# Reading a Binder for Ribonuclease VapC, Swap by Swap

The target is the bacterial ribonuclease VapC.

Target sequence: MIILDTNVLSEFMRPKPAPVVLTWAAKYPATDLFTTAITEAEIFLGIELLSKGKRREGLLAAAEAMFAEDLAGRVLGFDSEAARVYSRIAAERRSLGKPISHAEAQIAAIARVRGAKLATRNVSDFVDCSLEIVDPWNEP

Starting binder sequence: GLSEKEKEEFREEAKEYLKQFARDRLKKDPNAEESSKEFLKAKKNMFVFEREGEFVEISDEFIDELMREVR

Folding the sequences together gives this model.
Amino acid sequence: MIILDTNVLSEFMRPKPAPVVLTWAAKYPATDLFTTAITEAEIFLGIELLSKGKRREGLLAAAEAMFAEDLAGRVLGFDSEAARVYSRIAAERRSLGKPISHAEAQIAAIARVRGAKLATRNVSDFVDCSLEIVDPWNEP
Amino acid sequence: GLSEKEKEEFREEAKEYLKQFARDRLKKDPNAEESSKEFLKAKKNMFVFEREGEFVEISDEFIDELMREVR
């Protein structure tokens, strides 16, 4: 199980996704790739903030298809167990003087509860969260 | 938006981009044709080619077409 964070999933929605990210993703069966409801919220918020028009409508249709089809059954929620892990992550980061955003802490908590790897471009944001992290742009 | 000629050019650009992905995989593993086709079909809605409000539809048929052109 690999959780794709917002910057990885958004890369697929770019007009020309980075080939290294596509090659990385192709190593895994579709059933190994997951995302979170936090990432879903961030993507649809970004679309809602666009000016009304063909571009916004087209991106909305693409995102709806991606979450309903490509990621069907693989969008993980933030449940009570993840909430307990979230509070520990956020408190630990605060005590270290390295505060983490609410969204990042929620994603990290979901990943820890599932024993999942987290795929992200922002490795430094997650390095102190006791996670196995993969950077699709720089995978060894 | 795009003229009809520009729409067709954009469709061919998107096709060529995905063909390069398949070529790169076949260089590393010459037996990867079916797995490359399966990946593209399973992930087709994740590939978003947009220009000036025009989108390229990535169908299973489009992927079959481009994979025939890779060889």

All the structures here, and every gain or loss in binding, are computed predictions; none has been measured in a laboratory.

## Asparagine 45 to glutamine, with phenylalanine 47 to tyrosine

In the parent, the binder's Asn45, on its second helix, sits against the target's Ala65 and Asp70. Its side chain hydrogen-bonds to Glu69 and Asp70, and its backbone also bonds to Asp70. Phe47, in the loop that follows, covers the target's Leu22.

For the binder in complex with the target, this double swap is predicted to be an affinity-reducing change, so the parent stays. Neither new side chain settles into a reliable position. Glutamine is longer than asparagine and tyrosine adds a polar hydroxyl near a greasy leucine; either might disturb the fit, and the pair cannot say which.

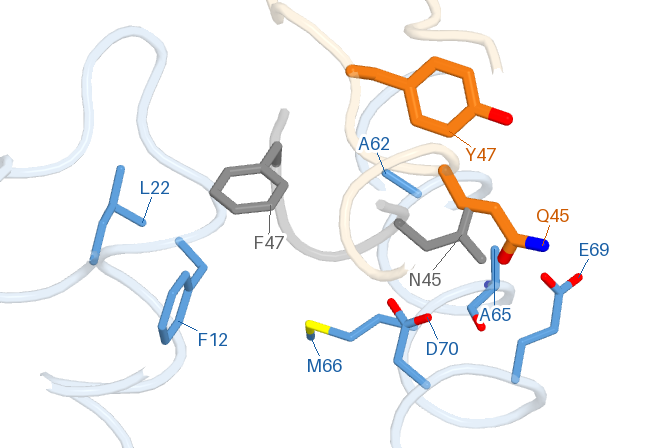
Asparagine 45 to glutamine and phenylalanine 47 to tyrosine, laid onto the earlier pose near target residues Leu22, Ala65, Glu69 and Asp70 (old side chains gray, new ones orange, target blue). Each close-up shows one of several predicted models, with close polar atoms joined by dashes; the text counts only contacts that most of the models share.

## Alanine 42 to tyrosine, with valine 48 to methionine

The binder's Ala42, on helix 2, only grazes the target's Ala30 and Asp70. Val48, in the loop, nestles against Met13 and Ala62.

This variant's predicted affinity probably sinks below the parent's, and the parent is kept. The model gives no trustworthy placement for either residue. Both swaps add bulk, so crowding is a plausible cause, though not one that can be pinned to a single position.

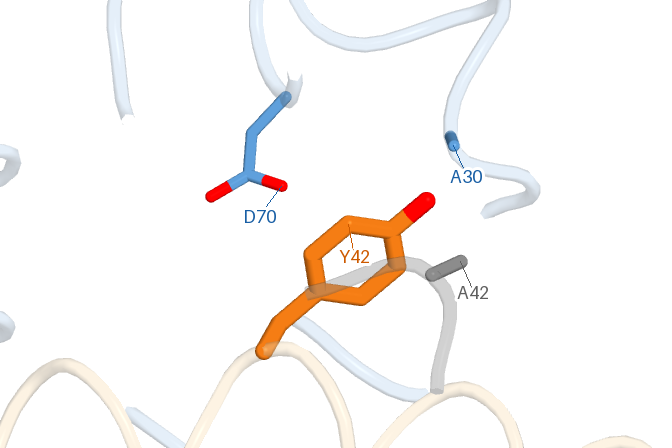
Alanine 42 to tyrosine, laid onto the earlier pose beside target residues Ala30 and Asp70.

## Lysine 28 to leucine, with phenylalanine 39 to arginine

Lys28, on the binder's first helix, has no lasting contact with the target. Phe39, on helix 2, lies against the target's Ala25 and Ala26.

The model says this pair weakens the predicted interface, and the parent carries on. The new contacts cannot be read with confidence. Phe39 is the likelier source of the loss, since a charged arginine is a poor substitute for an aromatic ring against two alanines, but the swaps were not separated.

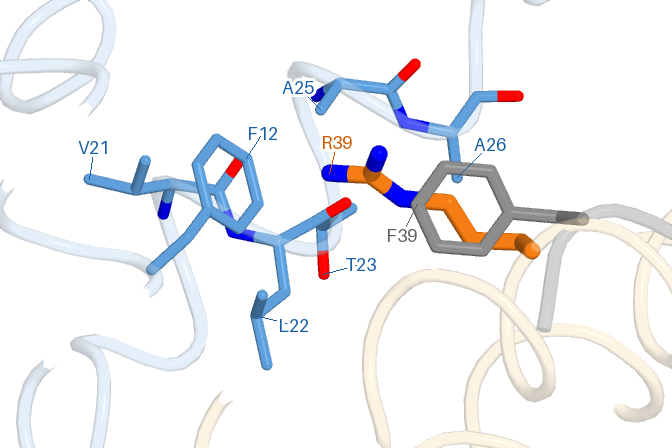
Phenylalanine 39 to arginine, laid onto the earlier pose near target residues Leu22, Ala25 and Ala26.

## Methionine 46 to lysine, with glutamate 54 to lysine

Met46, on helix 2, reaches the target's Phe12, Met66, Asp70 and Leu71, and its backbone hydrogen-bonds to Asp70. Glu54, in the loop, forms a salt bridge with the target's Lys54.

This variant should bind the target less tightly than the parent, by prediction, and is set aside. Its contacts are not resolved. Charge offers a reason at both sites: one lysine enters a largely greasy pocket, and the other turns an attraction to the target's Lys54 into a repulsion.

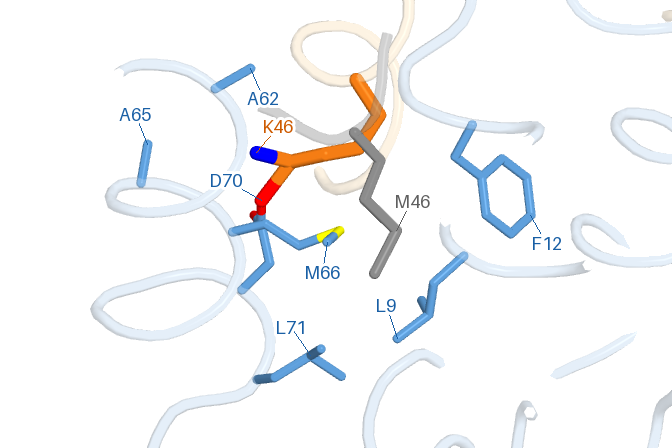
Methionine 46 to lysine, near target residues Phe12, Met66, Asp70 and Leu71.

## Asparagine 45 to histidine, with phenylalanine 47 to leucine

Asn45 returns, with its bonds to the target's Glu69 and Asp70, alongside Phe47 and its contact with Leu22.

With both swaps in place, the binder is predicted to roughly match the parent, which stays as it is. The new side chains have no dependable pose, so the contacts do not explain the result. Two mild effects, or two that cancel, would look the same here.

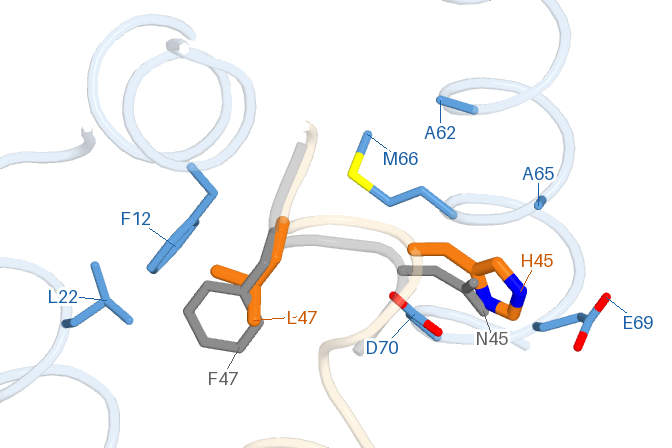
Asparagine 45 to histidine and phenylalanine 47 to leucine, near target residues Leu22, Ala65, Glu69 and Asp70.

## Lysine 28 to serine, with lysine 44 to tyrosine

Lys28 again has no lasting partner on the target. Lys44, on helix 2, comes only marginally close to the target's Asp70.

According to the structural model, this pair decreases predicted binding, so the parent remains. No new contact can be read reliably. Losing a positive charge near an aspartate may cost a little, but with such sparse contacts the cause stays open.

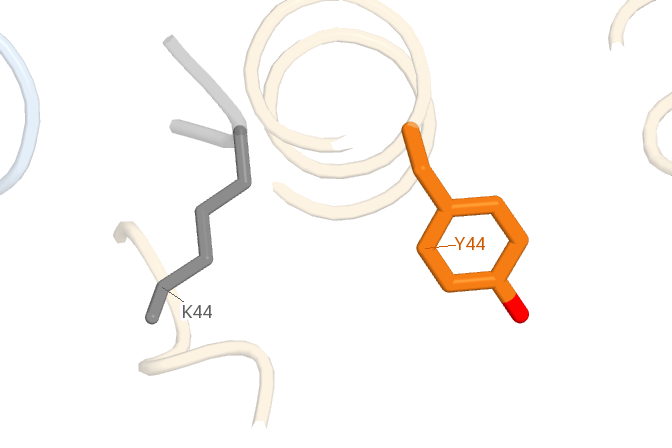
Lysine 44 to tyrosine, laid onto the earlier pose, with no target residue close enough to be drawn.

## Methionine 46 to leucine, with phenylalanine 47 to tryptophan

Met46 fills the space among the target's Phe12, Met66, Asp70 and Leu71; Phe47 covers Leu22.

For the binder in complex with the target, this is predicted to be an affinity-reducing change, and it is not carried forward. Both replacements are still greasy, so hydrophobicity alone does not seem to be enough. Shape may matter, as leucine is branched and tryptophan larger, but the model's placement is too uncertain to show it.

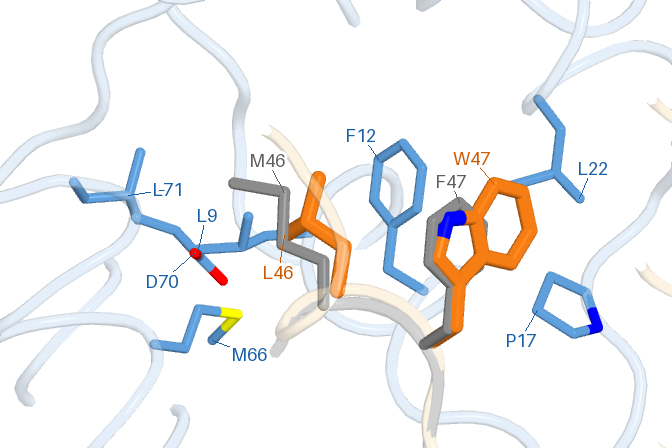
Methionine 46 to leucine and phenylalanine 47 to tryptophan, laid onto the earlier pose near target residues Phe12, Leu22, Met66 and Leu71.

## Phenylalanine 21 to tryptophan, with asparagine 45 to histidine

Phe21, on the binder's helix 1, touches only the target's Leu22. Asn45 holds its place by Ala65, Glu69 and Asp70.

This variant's predicted affinity probably rises above the parent's, and it becomes the new parent. Trp21 now spans the target's Pro19, Leu22 and Ala26 and hydrogen-bonds to Thr23. His45 keeps its backbone bond to Asp70 and adds contact with Met66. The larger aromatic surface at position 21 is a likely contributor, though the two swaps share the credit.

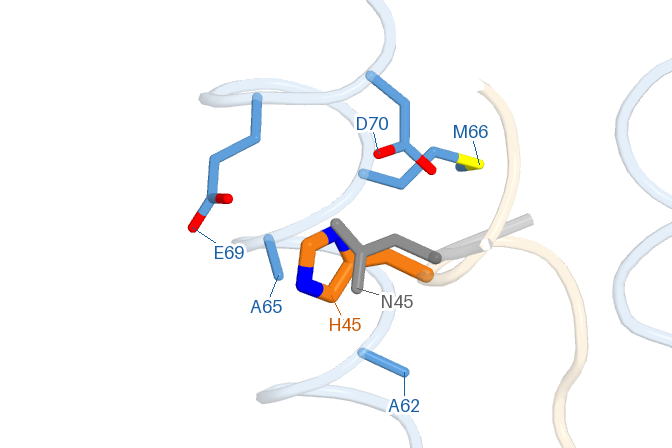
Asparagine 45 to histidine, near target residues Ala65, Met66, Glu69 and Asp70.

## Histidine 45 to phenylalanine, with glycine 53 to proline

His45 now lies against the target's Ala65, Met66, Glu69 and Asp70. Gly53, in the binder's loop, brushes the target's Lys54 and Arg55.

The model says this pair weakens the predicted interface severely, and the parent is retained. Neither residue has a firm pose. Phenylalanine keeps a ring but loses polarity beside two acidic residues, while proline stiffens a flexible loop; either could be responsible.

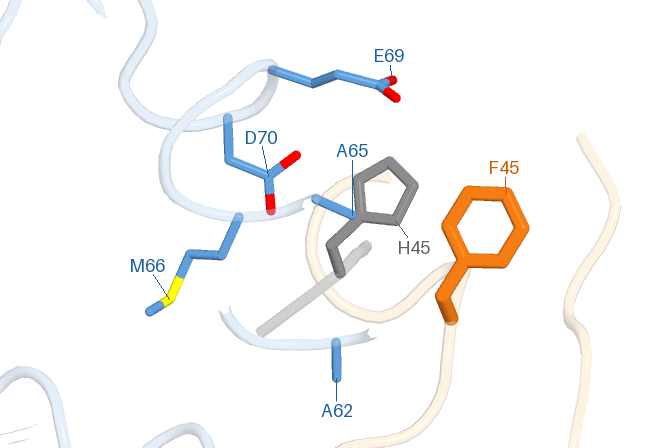
Histidine 45 to phenylalanine, laid onto the earlier pose near target residues Ala65, Met66, Glu69 and Asp70.

## Phenylalanine 39 to alanine, with valine 48 to phenylalanine

Phe39 now covers the target's Leu22 as well as Ala25 and Ala26. Val48 touches Met13 and Leu59.

This variant should bind the target far less tightly than the parent, by prediction, and goes no further. The new arrangement is unclear. One swap removes a large ring and the other adds one, so a gap, a clash or both may be at work.

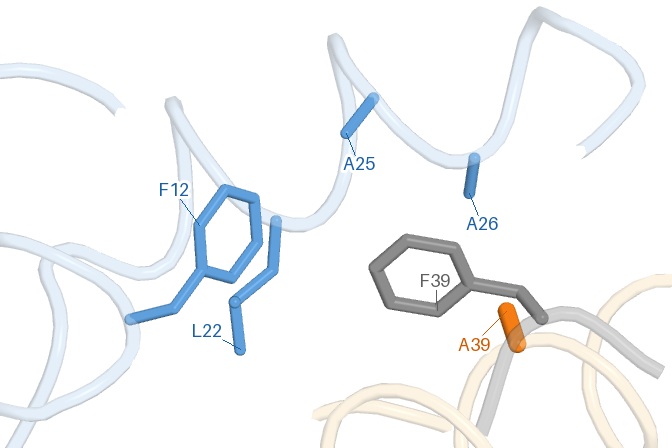
Phenylalanine 39 to alanine, laid onto the earlier pose near target residues Leu22, Ala25 and Ala26.

## Tryptophan 21 to tyrosine

This swap stands alone. Trp21 touches the target's Pro19, Leu22 and Ala26 and bonds to Thr23.

With tyrosine in place, the binder is predicted to underperform the parent by a wide margin, so tryptophan stays. Tyrosine is also aromatic and able to hydrogen-bond, but it is smaller. Lost surface is therefore a reasonable inference, although its contacts are not confidently modelled.

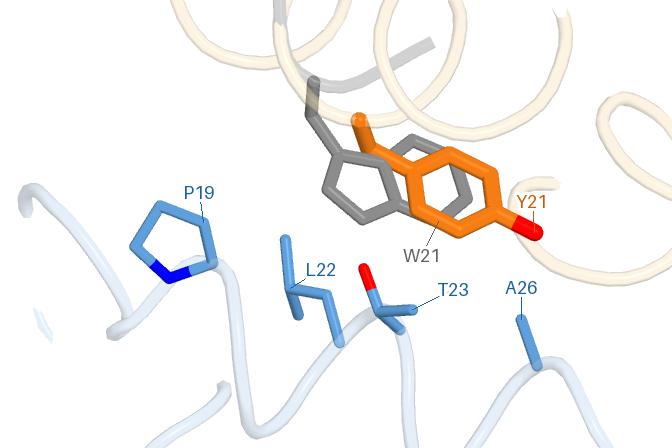
Tryptophan 21 to tyrosine, laid onto the earlier pose near target residues Pro19, Leu22, Thr23 and Ala26.

## Phenylalanine 55 to tyrosine

Phe55, in the binder's loop, rests on the target's Arg55, Gly58 and Leu59.

According to the structural model, this single swap decreases predicted binding, and the parent holds. Tyr55 gains a hydrogen bond to the backbone of the target's Arg55 but keeps only Gly58 as a packing partner. The new bond apparently does not repay the lost contact with Leu59.

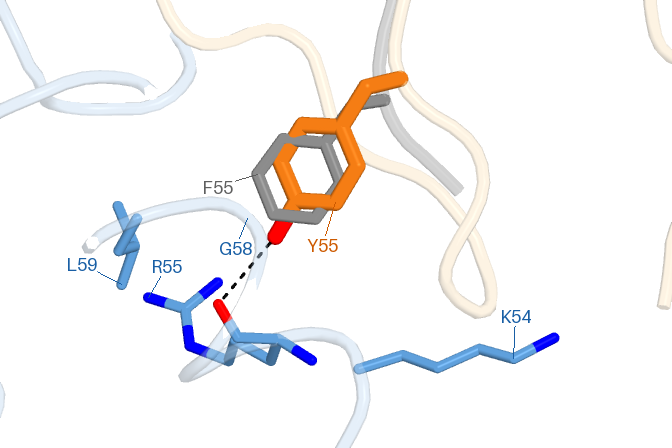
Phenylalanine 55 to tyrosine, near target residues Arg55, Gly58 and Leu59.

## Tyrosine 17 to glycine, with lysine 43 to glutamate

Tyr17, on helix 1, lies over the target's Lys16 and Pro17, and its side chain hydrogen-bonds to Pro17's backbone. Lys43, on helix 2, sits near the target's Arg74, a like charge.

For the binder in complex with the target, this is predicted to be a strongly affinity-reducing change, and it is dropped. The pose is unreliable. Glycine has no side chain to replace the ring or its bond, which probably outweighs any relief from reversing the charge at 43.

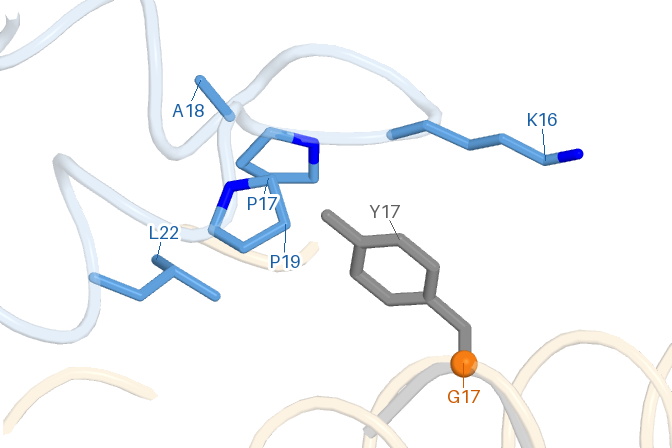
Tyrosine 17 to glycine, laid onto the earlier pose near target residues Lys16, Pro17 and Leu22.

## Tyrosine 17 to arginine, with phenylalanine 49 to tyrosine

Tyr17 has the same contacts with Lys16 and Pro17. Phe49, in the loop, touches the target's Pro15.

This variant's predicted affinity probably sinks far below the parent's, and the parent continues. Neither new residue is placed with confidence. An arginine beside the target's Lys16 would bring like charges together, a likely but unisolated cause.

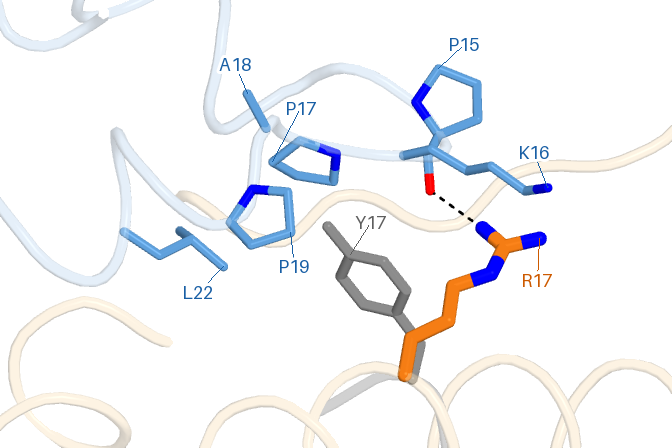
Tyrosine 17 to arginine, near target residues Pro15, Lys16 and Pro17.

## Alanine 14 to lysine, with lysine 28 to glutamate

Both residues are on helix 1, and neither has a lasting contact with the target.

The model says this pair strengthens the predicted interface, and it becomes the new parent. Lys14 now hydrogen-bonds to the backbone of the target's Pro15, while Glu28 still touches nothing steadily. The new bond is the visible candidate for the gain, but Glu28's share is unknown.

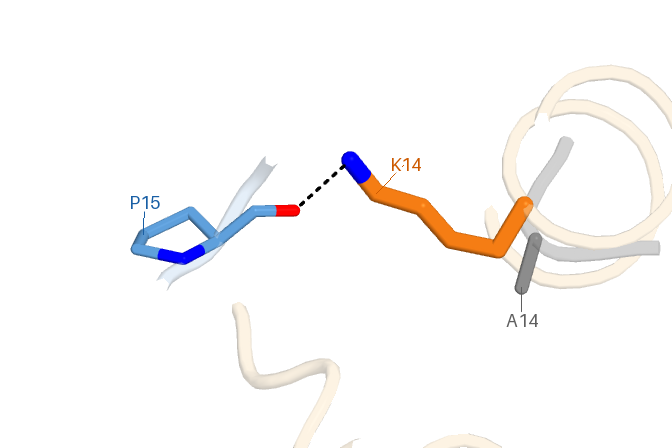
Alanine 14 to lysine, near target residue Pro15.

## Lysine 43 to isoleucine

Lys43 makes only slight contact with the target's Ala30, Leu33 and Asp70.

This variant should bind the target more tightly than the parent, by prediction, and takes over as the new parent. Ile43 rests on the target's Phe12, while neighboring Met46 loses its contact with Asp70. A greasy side chain probably suits this spot better than a charged one.

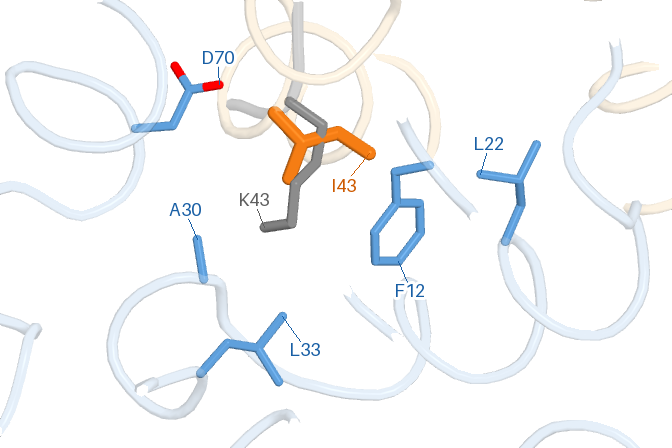
Lysine 43 to isoleucine, near target residues Phe12, Ala30, Leu33 and Asp70.

## Histidine 45 to glutamine

His45 is tested by itself, with its contacts to Ala65, Met66, Glu69 and Asp70.

With glutamine in place, the binder is predicted to underperform the parent badly, and histidine stays. Gln45 bonds to Glu69 and keeps the backbone bond to Asp70, yet it loses Met66, and Tyr17 and Val48 lose contacts elsewhere. Without the ring, the fit may loosen, though these changes hardly account for so large a drop.

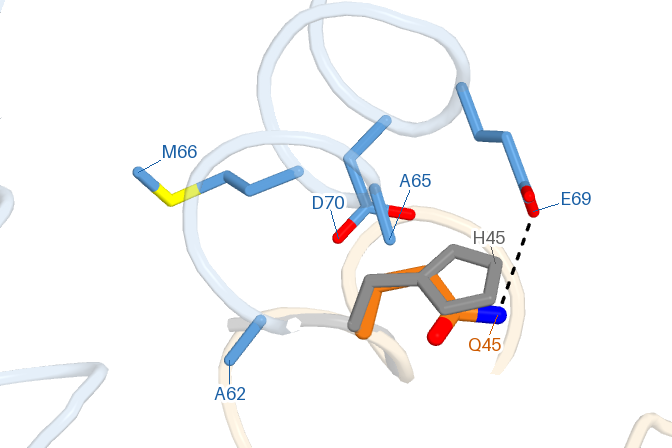
Histidine 45 to glutamine, near target residues Ala65, Met66, Glu69 and Asp70.

## Valine 48 to isoleucine, with glutamate 50 to glutamine

Val48 touches the target's Met13, Leu59 and Ala62. Glu50, also in the loop, forms a salt bridge with Arg55.

According to the structural model, this pair sharply decreases predicted binding, and the parent stands. Ile48 keeps all three of Val48's contacts, but Gln50 leaves Arg55 for Leu59. Losing the negative charge, and with it the salt bridge, is the likeliest reason, though the swaps were made together.

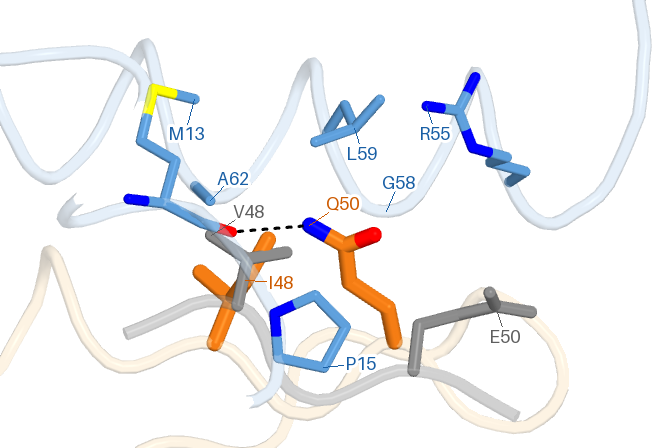
Valine 48 to isoleucine and glutamate 50 to glutamine, near target residues Met13, Arg55, Leu59 and Ala62.

## The best design

The overall best is the isoleucine 43 variant, which also carries Lys14, Trp21, Glu28 and His45. It is predicted to bind far better than the starting design.

Final binder sequence: GLSEKEKEEFREEKKEYLKQWARDRLKEDPNAEESSKEFLKAIKHMFVFEREGEFVEISDEFIDELMREVR

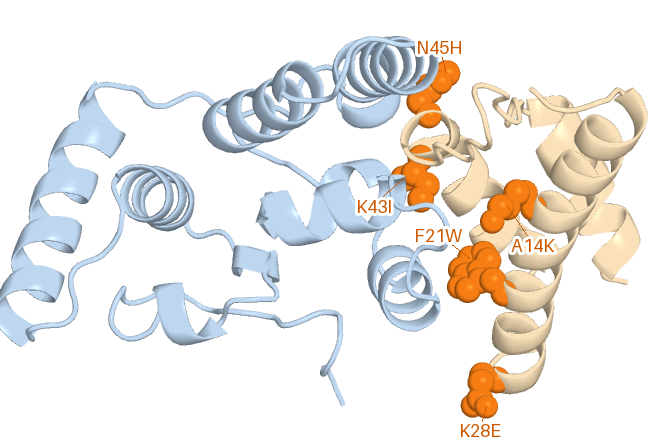
The whole final complex, with the target in pale blue, the binder in pale orange, and the side chains that differ from the start as orange spheres.

## What this target wants from a binder

The predictions favor a broad aromatic and greasy face, pinned at its edges by a few polar contacts. On helix 1, position 21 wants tryptophan: going back to a smaller ring costs a great deal. Position 17 seems to want tyrosine, for its ring and its bond to Pro17, and a lysine at 14 may add a bond to Pro15.

On helix 2, position 39 appears to need a large aromatic residue against Leu22, Ala25 and Ala26, and position 43 favors a greasy residue near Phe12. Position 46 seems to suit methionine. Position 45 favors histidine, which pairs a ring with polarity beside Glu69 and Asp70; glutamine alone is much worse there.

In the loop, position 55 favors plain phenylalanine, and position 50 probably needs a negative charge to meet Arg55. Phenylalanine at 47 and valine at 48 have not been improved on, but every test there came with a second swap.

What to avoid, by these predictions, is charge in the greasy patches, positive charge facing the target's lysines, and trading a well-packed ring for one extra hydrogen bond.